# A minibinder for the Nostoc DNA polymerase III alpha subunit

The target is the DNA polymerase III alpha subunit from Nostoc, possibly a single domain of it.

Target sequence: MNPPLNSINESLNSIKEALNSIKESLNSINESLNSIKEALNSIKEALNSIKESLNSIKESLNPIKESLNSIKESLNPIKESLNSIKESLILINNKI

Starting binder: SLRKEHKEMQRIVDRLEKRVDRLEKKIDRLQKIAEELAKAAATDPAKAKKLVKKLQKLVDDAGKSVKAIQEILAELEKVVDRMQAIIKKN

The two are predicted to dock like this:
Amino acid sequence: MNPPLNSINESLNSIKEALNSIKESLNSINESLNSIKEALNSIKEALNSIKESLNSIKESLNPIKESLNSIKESLNPIKESLNSIKESLILINNKI
Amino acid sequence: SLRKEHKEMQRIVDRLEKRVDRLEKKIDRLQKIAEELAKAAATDPAKAKKLVKKLQKLVDDAGKSVKAIQEILAELEKVVDRMQAIIKKN
């Protein structure tokens, strides 16, 4: 039983959990970026047609707005996880 | 040593934090341009076409930024694993 090494290992496990949370948020951001790419292609096609369709453009703009908001929301937990990692690094430094 | 690995983690976390801040600024810019596109779509198709191209470029750039962050995250995981291996040996 080695309390300082055990406490360091607990902090490292906390960092691993934060890293996994960041990975999940980044995957969600990638999916949102892909959704934006698809919506932009739809808008491009509507703008290139002989008759432009305002309804088609409006319908494609809504998912872009929603995806950008989702990315912003995913950035907040990434920032919180980075702060948690920074706190864990301070704790580790005090113990080594 | 644990101290050397800890210093490496601090450097990687600093790099990661800067990249996440840059990505957030890119998303802010994307939101602003998307609002401009919404206004232009009804009245100025030429401007709307330019804004779509600008959005496409920025989405690609944001995707590259996410990939760079994922690579830095993998570096950090390796350092954590090395520190845990040192602890297991002691």
């Amino acid at each position: 039983m080695n309390p300082p090494l055990n406490s360091i290992n607990e902090s490292l496990n906390s960092i691993k959990e934060a890293l996994n949370s960041i990975k999940e948020s980044l995957n969600s951001i990638n999916e949102s970026l892909n959704s934006i790419k698809e919506a932009l292609n739809s808008i491009k096609e509507a703008l290139n047609s002989i008759k432009e369709s305002l309804n088609s453009i409006k319908e494609s703009l809504n998912p872009i707005k929603e995806s950008l908001n989702s990315i912003k929301e995913s950035l907040n937990p990434i920032k919180e996880s980075l702060n948690s990692i920074k706190e864990s690094l301070i704790l580790i430094n005090n113990k080594i | 040593s644990l101290r050397k690995e800890h210093k490496e983690m601090q450097r990687i976390v600093d790099r990661l934090e800067k990249r996440v801040d840059r990505l957030e600024k890119k998303i802010d810019r994307l939101q602003k341009i998307a609002e401009e596109l919404a206004k232009a779509a009804a009245t100025d198709p030429a401007k709307a076409k330019k804004l779509v191209k600008k959005l496409q470029k920025l989405v690609d750039d944001a995707g590259k930024s996410v990939k760079a962050i994922q690579e830095i995250l993998a570096e950090l995981e390796k350092v954590v694993d090395r520190m845990q291996a040192i602890i297991k040996k002691n």

All structures and binding effects described here are computed rather than measured.

## The binder's second helix, turn and N-terminal end

The first candidate carries V52N+V59T, in the binder's second helix. Val52 packs on the target's Ile43, and Val59 on its Leu33, Ile36 and Lys37. Predicted binding is stronger, making this the best design so far. Both new residues keep those contacts, and Asn52 adds a hydrogen bond to the backbone of target Leu40. That bond may help, though neither mutation is tested alone.

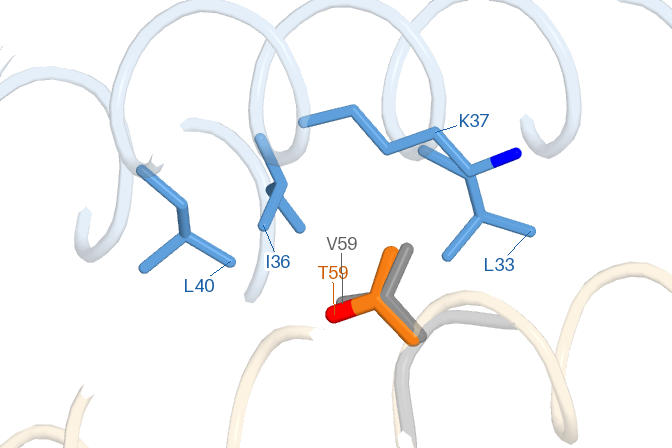
V59T beside target Leu33, Ile36, Lys37 and Leu40, with the old side chain gray, the new one orange and target residues blue. In every panel, a dashed line is a polar contact in that particular model; some don't hold up in repeat predictions, and the text doesn't count them.

M9L changes a first-helix methionine that touches the target's Leu12 and Leu89. The candidate ranks about the same and is not kept. Leucine holds Leu89 but loses Leu12, so reaching both appears unnecessary.

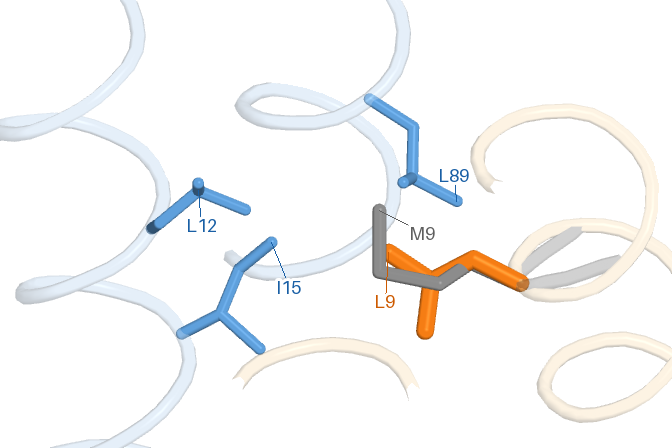
M9L with target Leu12, Ile15 and Leu89.

Next comes H6F+A42K. Binder His6 lies against target Leu89, Ile92, Asn93 and Ile96 and hydrogen-bonds to the Leu89 backbone, while Ala42, in the binder's turn, rests on target Leu54. Predicted binding is essentially unchanged, and both mutations are left behind. Phe6 keeps the packing without the bond, and Lys42 only grazes Leu54.

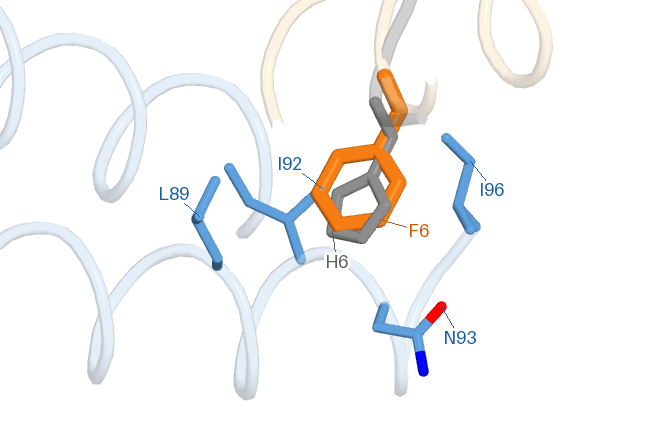
H6F with target Leu89, Ile92, Asn93 and Ile96.

A48V+V66E alters second-helix residues that touch target Leu47 and Leu26, respectively. The ranking hardly moves, so neither is adopted. Both contacts persist, perhaps because glutamate can pack with its carbon stem while pointing its charge toward water.

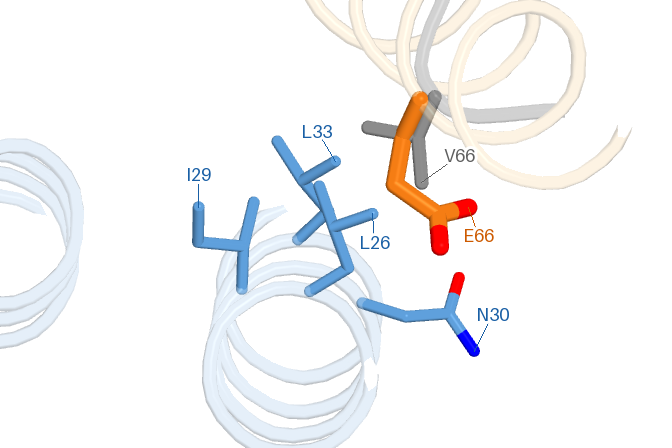
V66E with target Leu26, Ile29, Asn30 and Leu33.

M9L+A42G revisits binder Met9, on target Leu12 and Leu89, and Ala42, on target Leu54. This candidate ranks level with the best design so far, which stays. Leu9 again loses Leu12, and Gly42 scarcely reaches Leu54, further suggesting that this contact is dispensable.

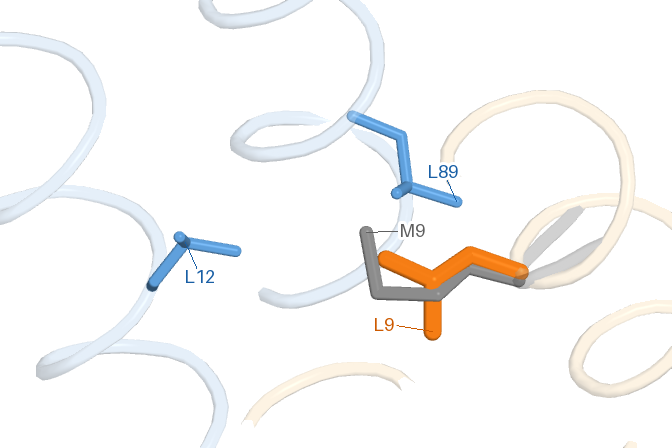
M9L with target Leu12 and Leu89.

## The binder's tips and helix flanks

In I69K+I87F, binder Ile69 starts on target Leu26, and Ile87 on target Met1, Leu5 and Ile8. The model sees little difference, and the pair is dropped. Lys69 largely lets go of Leu26, while Phe87 trades Met1 for Leu12. Losses and gains may cancel.

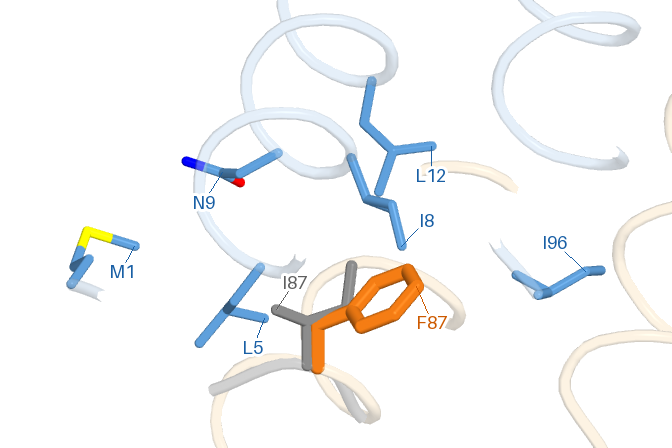
I87F with target Met1, Leu5, Ile8, Asn9, Leu12 and Ile96.

L2E+H6I changes binder Leu2, which touches target Ile96, and His6, which spans target Leu89, Ile92, Asn93 and Ile96. Predicted binding is weaker, so neither carries forward. Glu2 puts a charge beside nonpolar Ile96, and Ile6 loses both its packing and its hydrogen bond with Leu89. Since Phe6 also lacks that bond, the lost packing or the new charge is a likelier cause.

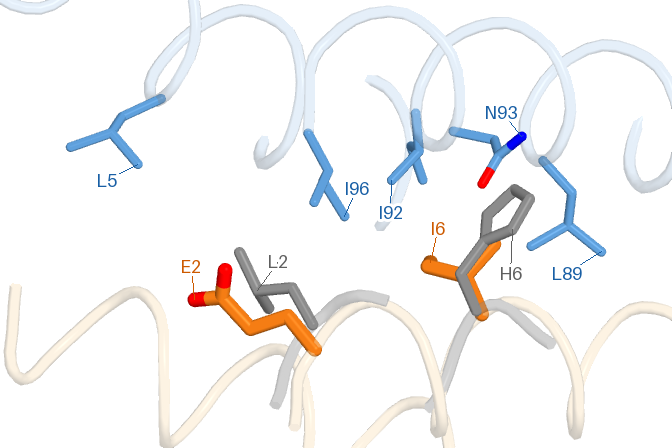
H6I and L2E with target Leu5, Leu89, Ile92, Asn93 and Ile96.

H6F+V80I replaces the same histidine, along with binder Val80, which packs on target Leu12 and Lys16. The candidate ranks higher and becomes the best design so far. Phe6 preserves histidine's packing, and the larger Ile80 also reaches target Ile15. The earlier neutral result with H6F points toward Ile80 filling extra space, but that candidate also carried A42K, so the credit is uncertain.

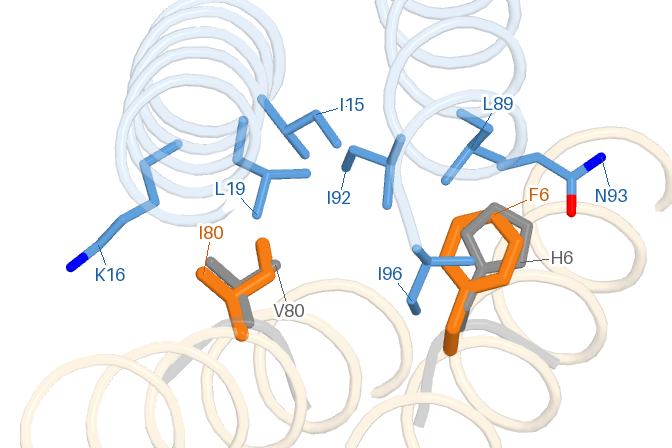
H6F and V80I with target Ile15, Lys16, Leu19, Leu89, Ile92, Asn93 and Ile96.

With R3Y+Q31R, two polar contacts are involved. Binder Arg3 packs on target Ile96 and hydrogen-bonds to its backbone; Gln31 packs on target Leu68 and Lys72 and bonds to Asn69. The pair is computed to be unfavorable and is discarded. Both bonds disappear, Tyr3 hardly meets Ile96, and Arg31 brings positive charge close to Lys72. Repulsion and lost contacts could each contribute.

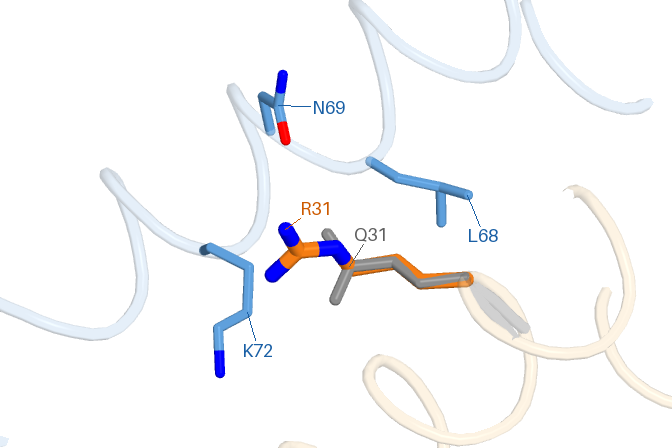
Q31R with target Leu68, Asn69 and Lys72.

M9L is now applied to the design containing Phe6 and Ile80, where Met9 still touches target Leu12 and Leu89. It ranks about the same, and methionine stays. Once more, leucine touches only Leu89, which seems sufficient.

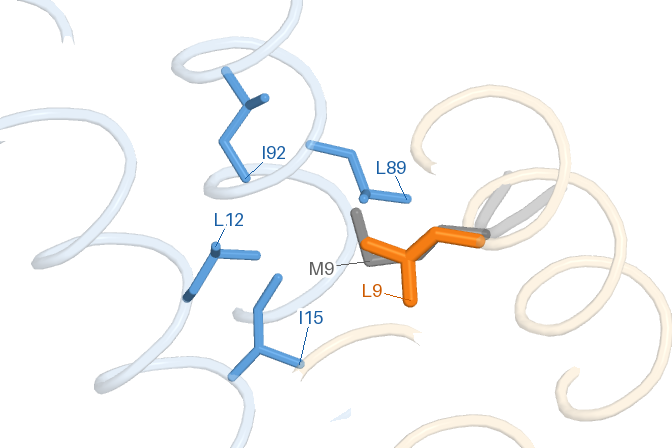
M9L with target Leu12, Ile15, Leu89 and Ile92.

L73Y enlarges a binder residue resting on target Ile22 and Lys23. By the model, this candidate is less likely to bind, so leucine remains. Tyr73 gains target Leu19 and a hydrogen bond to Asn20, but loses Ile22, and the salt bridge from binder Glu77 to target Lys23 breaks. The bulky ring may disturb more than its new contacts repay.

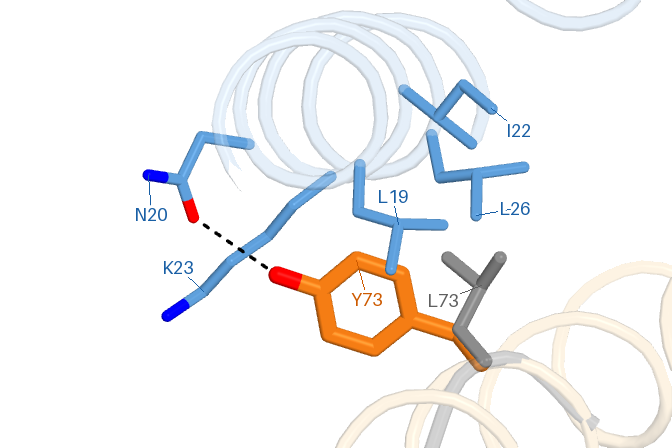
L73Y with target Leu19, Asn20, Ile22, Lys23 and Leu26.

## Around the binder's turn

A34H+P45K changes residues on either side of the turn. Binder Ala34 only brushes target Leu61, Ile64 and Leu68, and Pro45 barely reaches target Leu47. Predicted binding is much stronger, and this becomes the best design so far. His34 packs on Ile64, Lys65 and Leu68 and hydrogen-bonds to the Leu61 backbone, while Lys45 packs on Leu47 and bonds to its backbone. Both longer side chains seem to close gaps, although their shares cannot be separated.

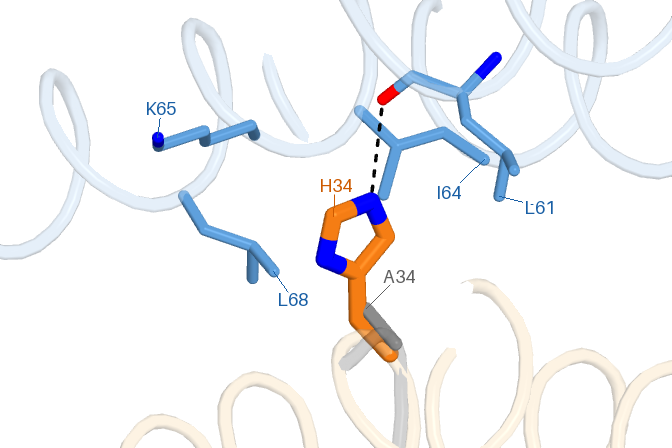
A34H with target Leu61, Ile64, Lys65 and Leu68.

A41V enlarges another binder alanine, this one in faint contact with target Leu54 and Ile57. The ranking holds steady, and alanine is retained. Val41 packs on both residues and on Leu61, so added contact does not always improve the prediction.

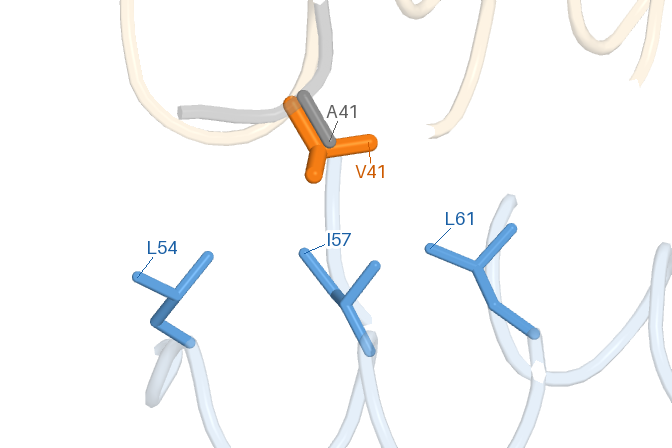
A41V with target Leu54, Ile57 and Leu61.

L51A trims a second-helix residue with no consistent target contact. The candidate ranks better and takes over as the best design so far. Ala51 has no steady contact either, but binder Leu37 now touches target Ile43. The helices may settle differently, though the contacts do not establish why this helps.

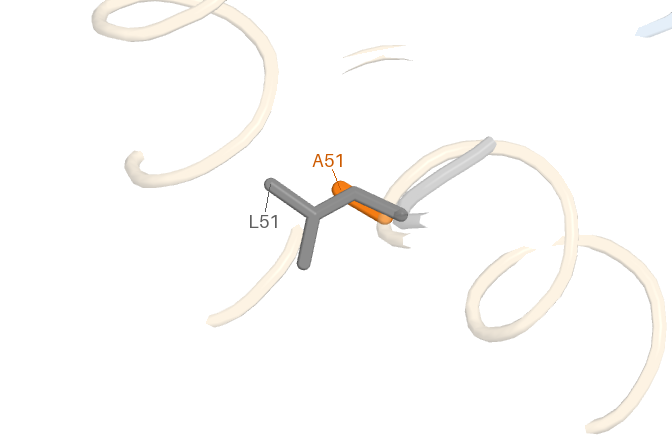
L51A, with no target residue near enough to draw.

## Along the binder's helix faces

In L16Q+D60E, binder Leu16 starts against target Leu82, and Asp60 in a salt bridge with target Lys37. The candidate is far less likely to bind, by the model, and is set aside. It has no reliable pose from which to read contacts. A polar glutamine in the nonpolar interface is a plausible cause, but lengthening the acidic side chain could also matter.

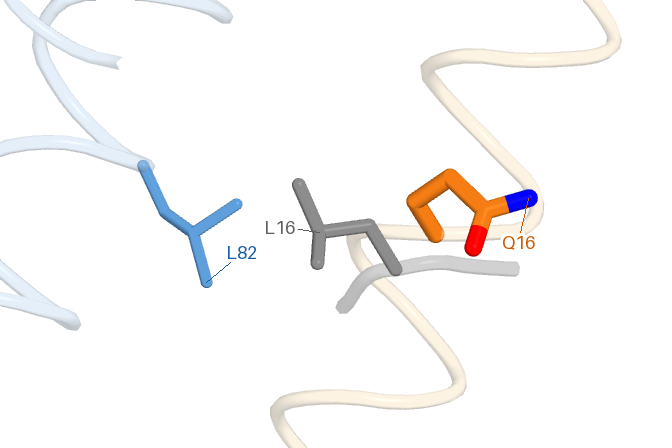
L16Q laid onto the earlier design's pose, beside target Leu82.

V20I+L37V changes binder Val20, on target Ile78 and Leu82, and Leu37, on target Ile43 and Leu61. It ranks far worse and is not kept. Ile20 loses Leu82, Val37 loses Ile43, and the hydrogen bond from binder Gln56 to target Asn41 disappears. Both substitutions remain hydrophobic, so shape probably matters at one or both sites.

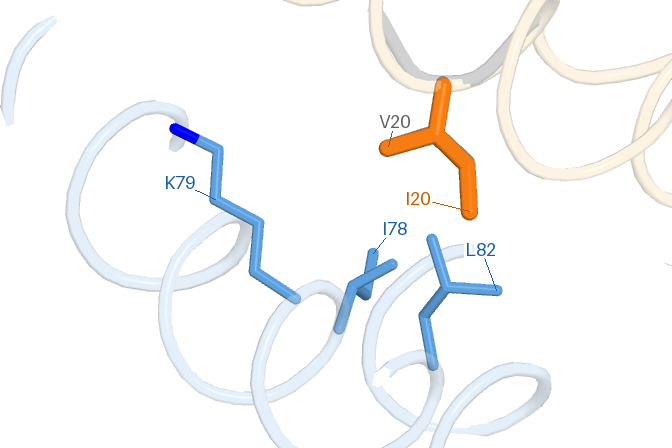
V20I with target Ile78, Lys79 and Leu82.

## The whole interface

The best design overall carries H6F+A34H+P45K+L51A+V52N+V59T+V80I. It ranks far higher than the start, and its interface is predicted with confidence.

Final binder: SLRKEFKEMQRIVDRLEKRVDRLEKKIDRLQKIHEELAKAAATDKAKAKKANKKLQKLTDDAGKSVKAIQEILAELEKVIDRMQAIIKKN

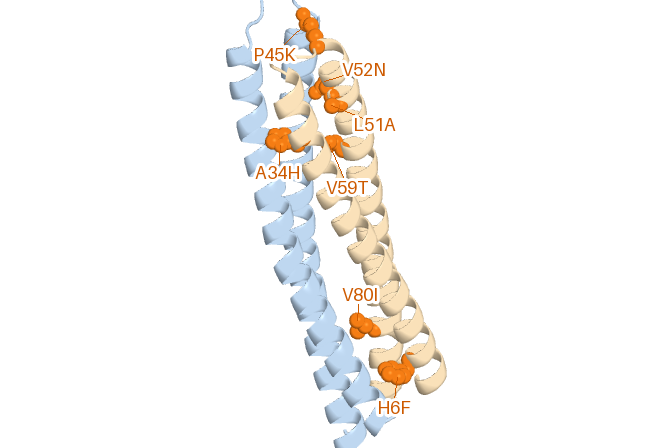
The final complex, with the target pale blue, the binder pale orange and side chains that differ from the start as orange spheres.

The predictions favor closely fitted nonpolar side chains along the target's leucines and isoleucines: binder Leu16 and Val20 at target Leu82, Leu37 at Ile43 and Leu61, Leu73 at Ile22, and Ile80 at Leu12 and Ile15. A ring at binder position 6 suits the patch around target Leu89. Near the turn, the favored design has longer polar residues, His34 and Lys45, that pack on the target, with hydrogen bonds to its backbone from His34 and Asn52, and a small residue at 51. Binder Glu17, Glu24, Asp28, Asp60, Glu77 and Asp81 pair with the target's flanking lysines. Binder positions 9 and 42 appear tolerant.

The model disfavors tyrosine at 73. With less certainty, because these mutations came in pairs, it also argues against positive charge near target Lys72, giving up nonpolar packing at binder positions 2, 6 and 16, lengthening Asp60, replacing Arg3, and reshaping Val20 or Leu37.